# Designing a minibinder against a DUF3617 family protein

The target is a DUF3617 family protein from Steroidobacteraceae.

Target sequence: MQSMWRICLLLALGTSMTDAPLRYDLTAETSMPHLEENLRYTIERSQRCLGRDDLASAFPVLHHPSLAGCQLREQSHDENTFSYQLVCHRASGTTGQATWHVEEHLIRGTLDVKLGGKNMTFSQRVTGRAMGQCSSMGEGPV

Starting binder sequence: DELFKKISEKVKKIINGEITADELIEYYSKIDDEKVRKGLLEMIKILRKVISKLKKEGKKDISLDTVSKILATQHGINLGIIMYFIALANSQ

All structures here are predicted, and every change in binding is computed from them rather than measured.

## 1. Phe4Asp + Met43Lys

The predicted verdict on Phe4Asp + Met43Lys is a large loss against the starting binder, which remains the current lead. Binder Phe4, in helix 1, rests against target His34, Leu35 and Met120, while binder Met43, in helix 2, meets target His64 and Pro65. The candidate has no reliable bound structure, so its contacts are unknown. Placing aspartate's charge against a largely nonpolar patch is a likely cost.

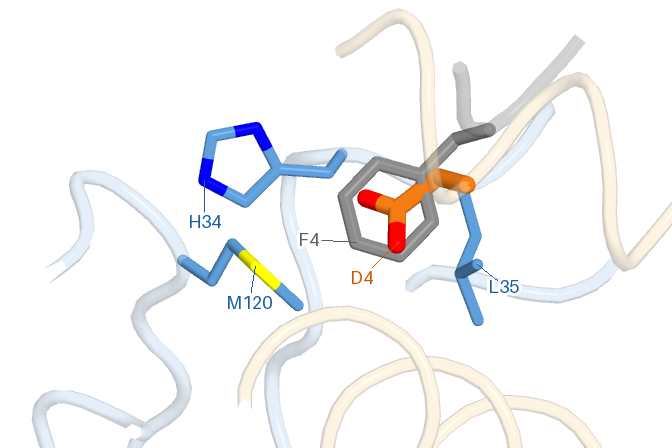
Phe4Asp overlaid on the lead's pose, with the old side chain gray, the new one orange, and target His34, Leu35 and Met120 blue. Here and below, any dashes link polar atoms that lie close in one sampled model; the text goes by what most predictions agree on, which may be fewer bonds.

## 2. Gly80Ile + Ile82Ser

The Gly80Ile + Ile82Ser candidate is predicted to bind far less tightly than the current lead. Both positions lie in binder helix 4, where Gly80 grazes target Met32 and Leu35 and Ile82 makes no lasting target contact. No dependable pose emerges. Isoleucine may crowd the space glycine leaves open, or polar serine may weaken the binder's own packing.

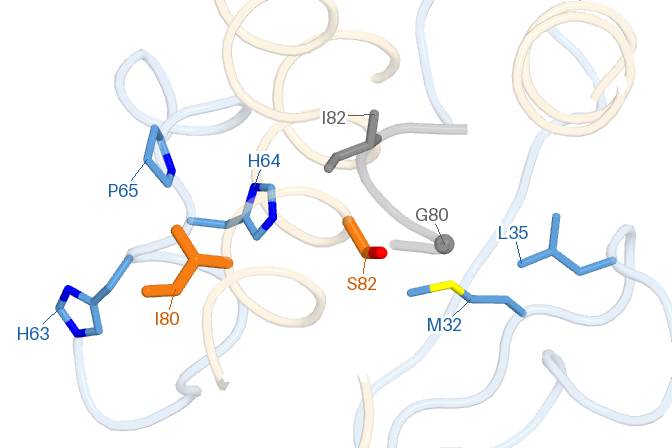
Gly80Ile + Ile82Ser overlaid on the lead's pose, near target Met32, Leu35, His64 and Pro65.

## 3. Ser8Asp + Ser91Gln

With Ser8Asp + Ser91Gln in place, the binder is expected to fall far short of the current lead. Ser8, in binder helix 1, hydrogen-bonds to target Glu36, and Ser91, in helix 4, only brushes target Lys118. The candidate's placement is uncertain, but aspartate would plausibly turn that hydrogen bond into repulsion between negative charges.

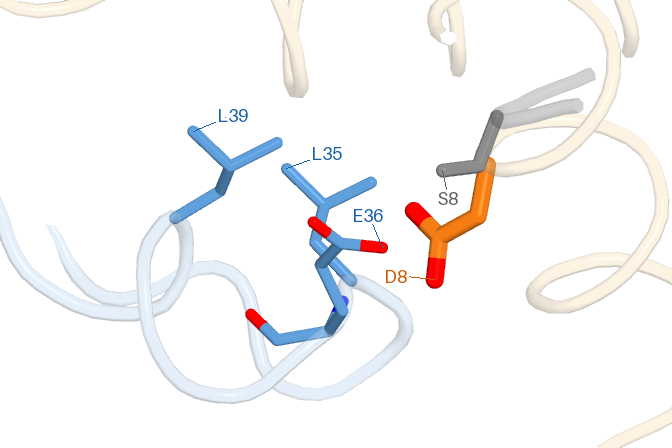
Ser8Asp overlaid on the lead's pose, beside target Leu35, Glu36 and Leu39.

## 4. Asp33Glu + Phe85Met

For Asp33Glu + Phe85Met, the computed verdict is a large loss. Binder loop residue Asp33 scarcely reaches target His89, whereas Phe85, in helix 4, lies against target Ser66, Leu67 and Leu115. The new contacts cannot be established. Flexible methionine may fill this site less well than a flat, rigid ring, though the loop mutation could contribute.

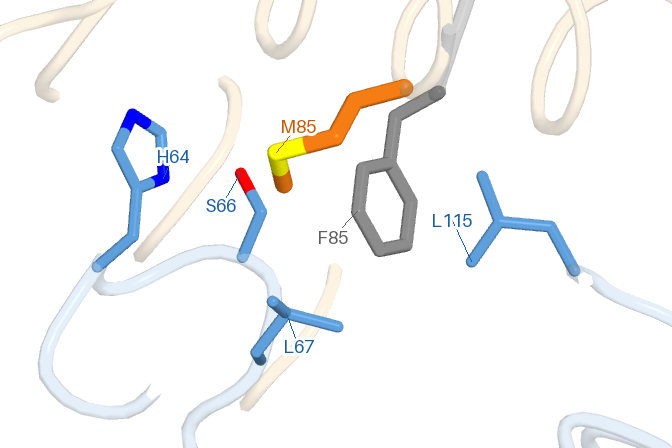
Phe85Met overlaid on the lead's pose, with target His64, Ser66, Leu67 and Leu115.

## 5. Phe4His + Leu40Val

The modelled complex with Phe4His + Leu40Val is far weaker than that with the current lead, and its geometry is unresolved. Histidine keeps a ring at binder position 4, but a smaller, more polar one that may suit target Leu35 and Met120 poorly. Binder Leu40, in helix 2, only skims target Ser66, so any cost of valine might arise within the binder.

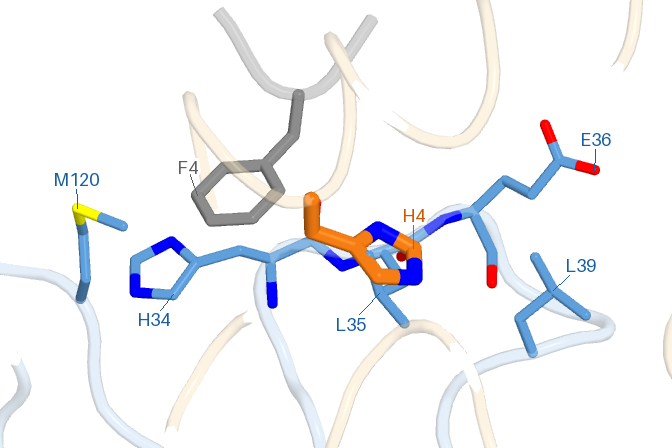
Phe4His overlaid on the lead's pose, near target His34, Leu35 and Met120.

## 6. Lys12Tyr + Ile81Gln

Carrying Lys12Tyr + Ile81Gln, the binder is predicted to underperform the current lead by a wide margin. Binder Lys12, in helix 1, forms a salt bridge with target Glu36, and Ile81, in helix 4, nestles among target Met32, Val61, His64 and Phe122. No trustworthy pose results. Either mutation could be responsible: tyrosine removes the positive charge, and glutamine brings a polar amide into a mostly hydrophobic site.

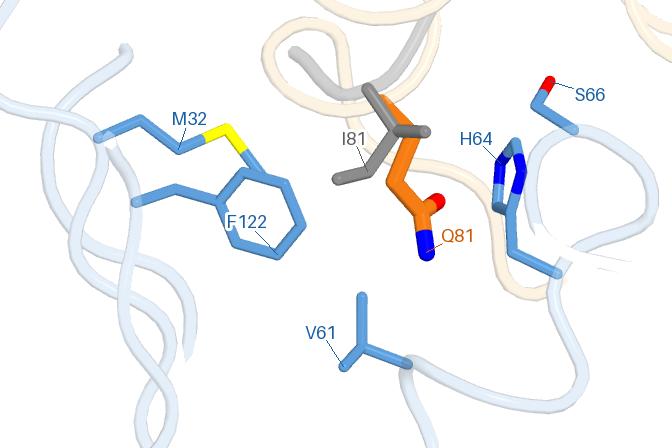
Ile81Gln overlaid on the lead's pose, among target Met32, Val61, His64 and Phe122.

## 7. Phe4Asp + Phe85Tyr

Phe4Asp + Phe85Tyr comes out as a large predicted loss. Binder position 4 again gives up the ring that covers target His34, Leu35 and Met120. Position 85 keeps its ring but adds a hydroxyl, which may be hard to accommodate near target Leu67 and Leu115. The new contacts are undetermined, and tyrosine's effect cannot be separated from aspartate's.

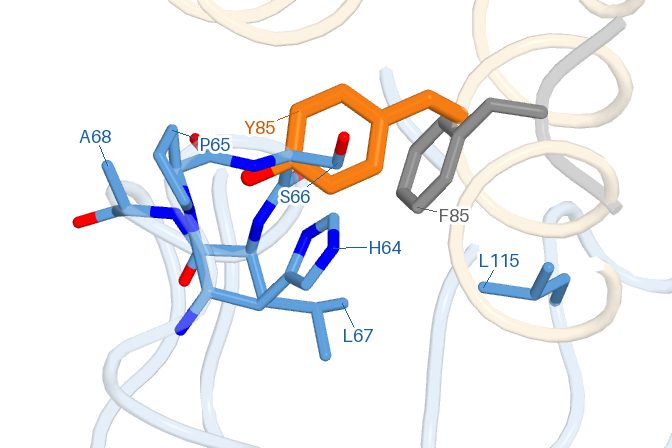
Phe85Tyr overlaid on the lead's pose, beside target Ser66, Leu67 and Leu115.

## 8. Ile82Leu + Met83Asn

The Ile82Leu + Met83Asn candidate is computed to bind much less tightly than the current lead. In binder helix 4, Met83 leans on target Leu35 and Leu39, while Ile82 has no regular target partner. Without a settled pose we can only infer the cause: short, polar asparagine is probably a poor match for those leucines.

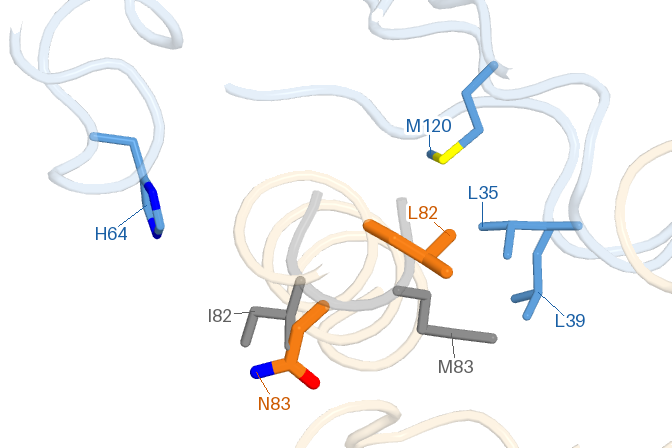
Ile82Leu + Met83Asn with target Leu35, Leu39, His64 and Met120.

## 9. Leu40Ile + Tyr84Phe

With Leu40Ile + Tyr84Phe, predicted binding drops far below the current lead's. Binder Leu40 is peripheral, but Tyr84, in helix 4, contacts target Met32, His34, Leu35, Leu115, Met120, Thr121 and Phe122, and hydrogen-bonds to the Thr121 backbone. The candidate cannot be placed reliably. Losing the tyrosine hydroxyl may remove a polar anchor, although isoleucine could also disturb helix 2.

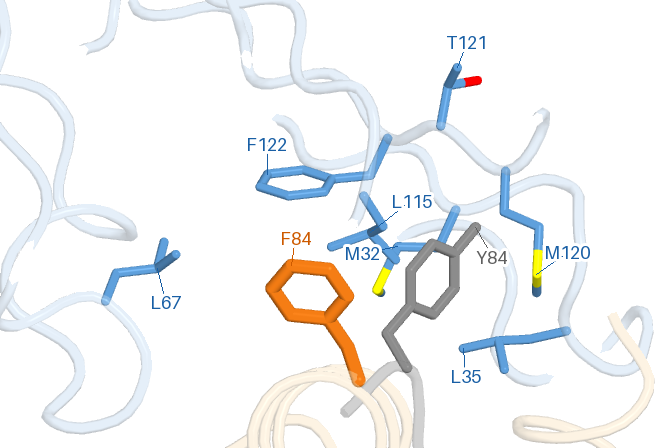
Tyr84Phe among target Met32, Leu35, Leu115, Met120, Thr121 and Phe122.

## 10. Lys12Arg + Ala72Arg

The predicted verdict on Lys12Arg + Ala72Arg is a large gain, and this candidate becomes the current lead. Binder Arg12 preserves the salt bridge to target Glu36. In binder helix 3, Ala72 has no persistent target contact, but Arg72 reaches target Thr42 and Glu44. Binder Ala87 also picks up target Met120.

The longer side chain at 72 plausibly extends the interface onto the target's strand. Its charge may suit Glu44, though the modelled contact is packing rather than a salt bridge. Since the arginines arrive together, neither earns sole credit.

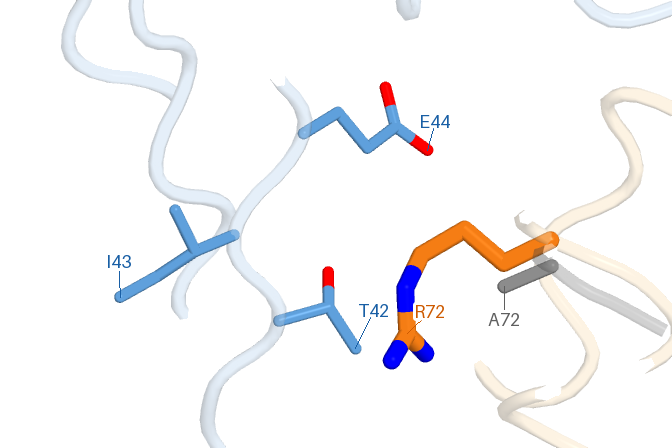
Ala72Arg beside target Thr42, Ile43 and Glu44.

## 11. Met43Lys + Ile82Leu

The complex with Met43Lys + Ile82Leu is predicted to be tighter than that with the current lead, so both mutations are carried forward alongside the arginines. Binder Lys43 keeps methionine's contacts with target His64 and Pro65, presumably through its long hydrocarbon stem. At binder position 82, a faint contact with target His64 fades.

Elsewhere, binder Ile81, Phe85 and Ser91 gain packing against target Thr30, His64 and Lys118, respectively. Binder Ala87 eases off target Met120, and a backbone hydrogen bond between binder Asn78 and target His64 disappears. Helix 4 may be seating differently, since contacts at the mutated positions do not explain the gain. Both mutations appeared earlier in losing pairs, which shows why a pair's result cannot be assigned to each member.

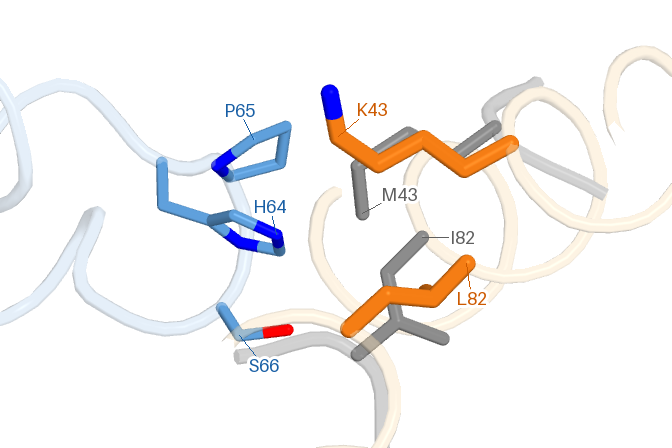
Met43Lys + Ile82Leu with target His64, Pro65 and Ser66.

## 12. Phe85Pro + Leu88Ala

With Phe85Pro + Leu88Ala in place, the binder is expected to trail far behind the current lead. In helix 4, Phe85 covers target His64, Ser66, Leu67 and Leu115, and Leu88 meets target Leu115, Lys118 and Met120. No convincing bound arrangement remains. Both replacements remove hydrophobic bulk, and proline, lacking a backbone amide hydrogen, may also distort the helix.

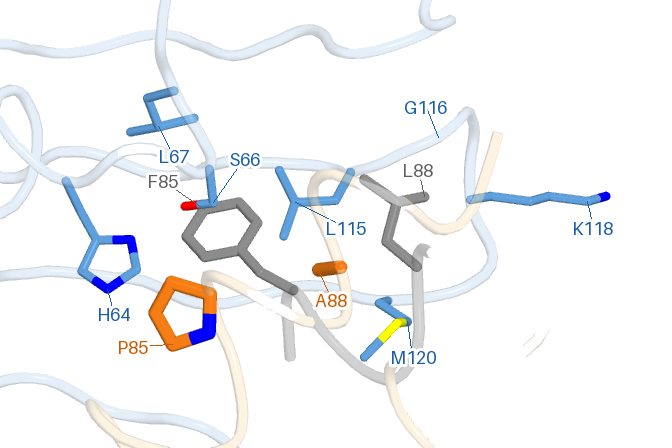
Phe85Pro + Leu88Ala near target His64, Ser66, Leu67, Leu115, Lys118 and Met120.

## 13. Leu64Val + Ala87Ser

For Leu64Val + Ala87Ser, the computed verdict is a large loss. Binder Leu64, in helix 3, sits against target Leu39, and Ala87, in helix 4, lightly touches target Met120. The new pose is uncertain. Shorter valine may fail to reach its partner and is less favorable in a helix, while serine adds polarity near a nonpolar side chain.

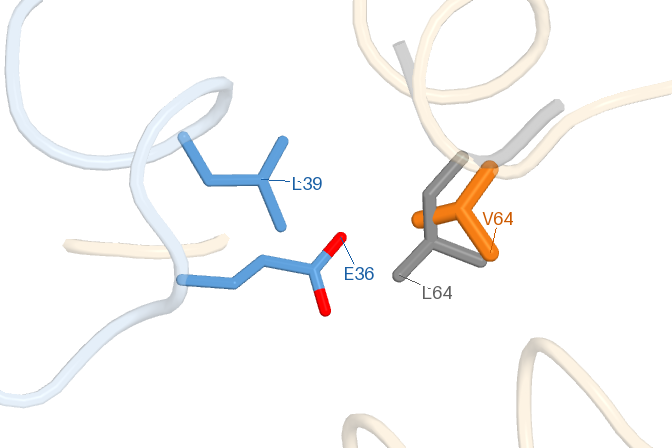
Leu64Val overlaid on the lead's pose, near target Glu36 and Leu39.

## 14. Lys35Arg + Leu88Gly

The Lys35Arg + Leu88Gly candidate is predicted to bind far more weakly than the current lead, with no well-defined pose. Binder Lys35, in helix 2, only grazes target Pro65, and arginine conserves its charge. Glycine at 88 is the likelier problem, as it leaves no side chain for target Leu115, Lys118 and Met120 and tends to loosen helices.

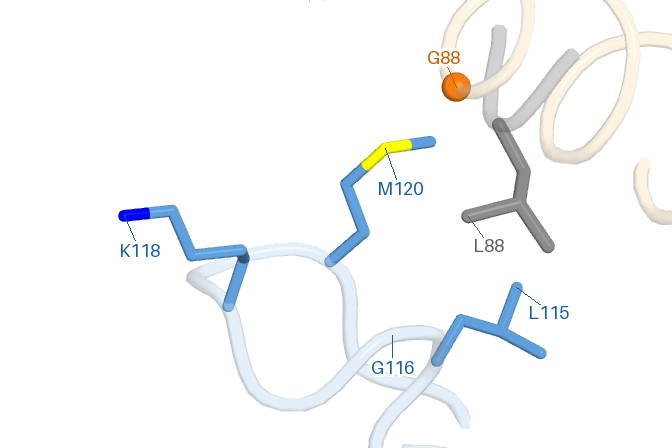
Leu88Gly beside target Leu115, Gly116, Lys118 and Met120.

## 15. Phe4Ala + Ile81Phe

With Phe4Ala + Ile81Phe, the binder is predicted to underperform the current lead. Binder Ala4 retains target Leu35 but loses His34 and Met120. Its neighbors partly fill in, with Leu3 and Ile7 meeting target His34 and Ile7 also reaching Met120. Binder Phe81 keeps target Thr30, Met32, Val61 and Phe122 but loses His64.

Farther away, binder Lys43 releases target Pro65, and binder Arg72 leaves target Thr42 and Glu44. Shrinking one anchor while enlarging another may shift the whole binder.

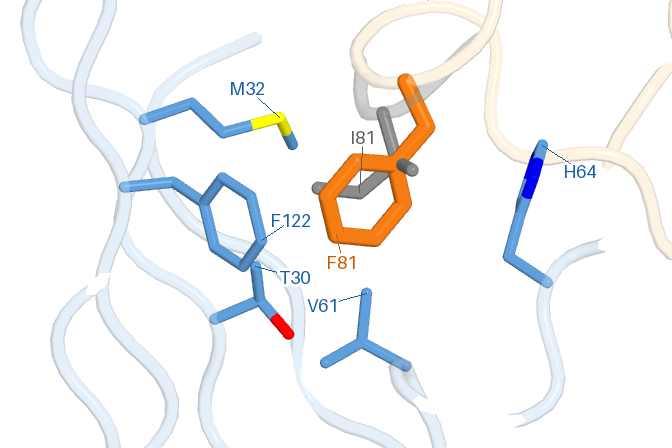
Ile81Phe among target Thr30, Met32, Val61, His64 and Phe122.

## 16. Asp1Leu + Leu64Tyr

Asp1Leu + Leu64Tyr registers a large predicted loss. Asp1, at the binder's N-terminus, has only marginal contact with target His34, and the candidate's own contacts are unresolved. Tyrosine may be too bulky where binder Leu64 meets target Leu39. Together with the valine candidate, this suggests a preference for leucine's shape, though neither substitution is tested alone.

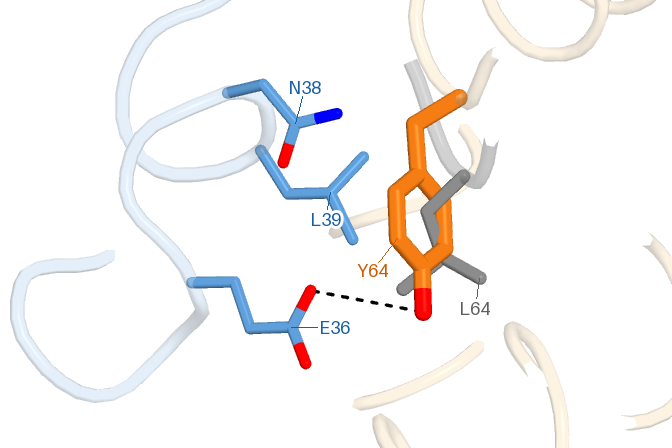
Leu64Tyr near target Glu36, Asn38 and Leu39.

## 17. Tyr84Trp + Leu88Tyr

The modelled complex with Tyr84Trp + Leu88Tyr is far less tight than that with the current lead. Binder Trp84 keeps most of tyrosine's packing, trading target His34 for Met120, but loses the hydrogen bonds to the backbone of target His34 and Thr121. Binder Tyr88 keeps target Leu115 and Met120 and exchanges Lys118 for Gly116.

Binder Ser8 and Asn78 gain hydrogen bonds to target Glu36 and Glu44, respectively, and target Phe122 meets binder Phe85 instead of Ile81. Binder Arg72 loses target Thr42, and Asn78 loses target Met32. The new contacts apparently cannot offset the lost anchoring and the rearrangement around larger rings.

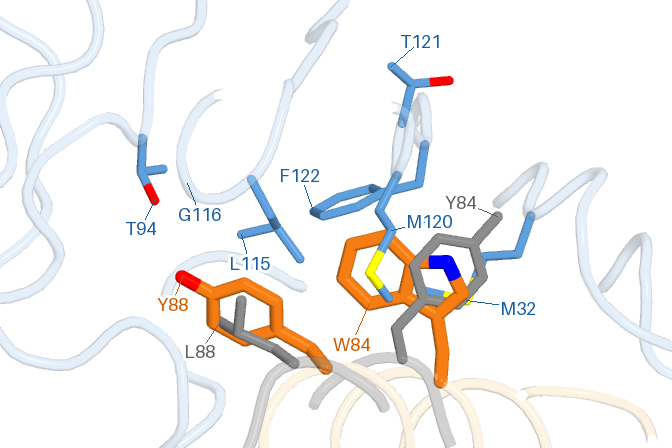
Tyr84Trp + Leu88Tyr with target Met32, Leu115, Gly116, Met120, Thr121 and Phe122.

## What the target wants from a binder

The best design overall is candidate 11, carrying Lys12Arg + Met43Lys + Ala72Arg + Ile82Leu. It has a confidently modelled interface and is predicted to bind far better than the start.

Final binder sequence: DELFKKISEKVRKIINGEITADELIEYYSKIDDEKVRKGLLEKIKILRKVISKLKKEGKKDISLDTVSKILRTQHGINLGILMYFIALANSQ

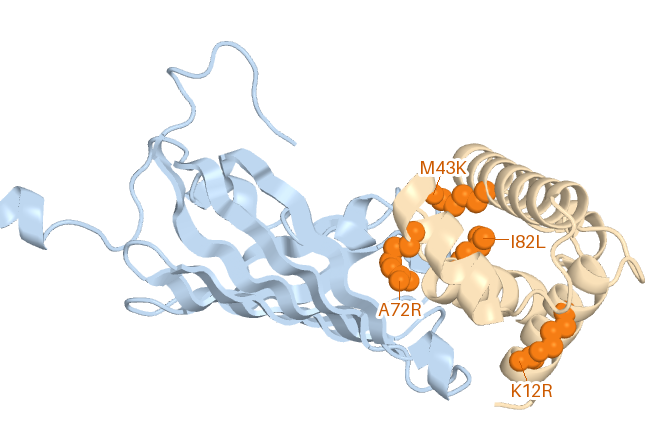
The final complex, with the target pale blue, the binder pale orange and the side chains that differ from the start as orange spheres.

The predictions favor an interface carried by binder helix 4, with closely fitted hydrophobic side chains. Ile81 fills the site around target Met32, Val61 and Phe122, and Met83 covers target Leu35 and Leu39. Phe85 lays its ring against target Leu67 and Leu115, and Leu88 meets target Leu115, Lys118 and Met120. At the center, binder Tyr84 combines aromatic packing with hydrogen bonds to the target backbone. Binder Phe4 and Leu64 extend this nonpolar face, while Asn78 hydrogen-bonds to target Thr42.

Around that core, the predictions favor long, positively charged binder residues: Arg12 pairing with target Glu36, Arg72 reaching target Thr42 and Glu44, and Lys43 lying along target His64 and Pro65.

Because every candidate changes two positions, these preferences remain inferences. Within that limit, the predictions argue against polar or charged replacements on the hydrophobic face, an acidic residue facing target Glu36, shrinking or enlarging the anchors, introducing proline or glycine into helix 4, and giving up the hydroxyl of binder Tyr84.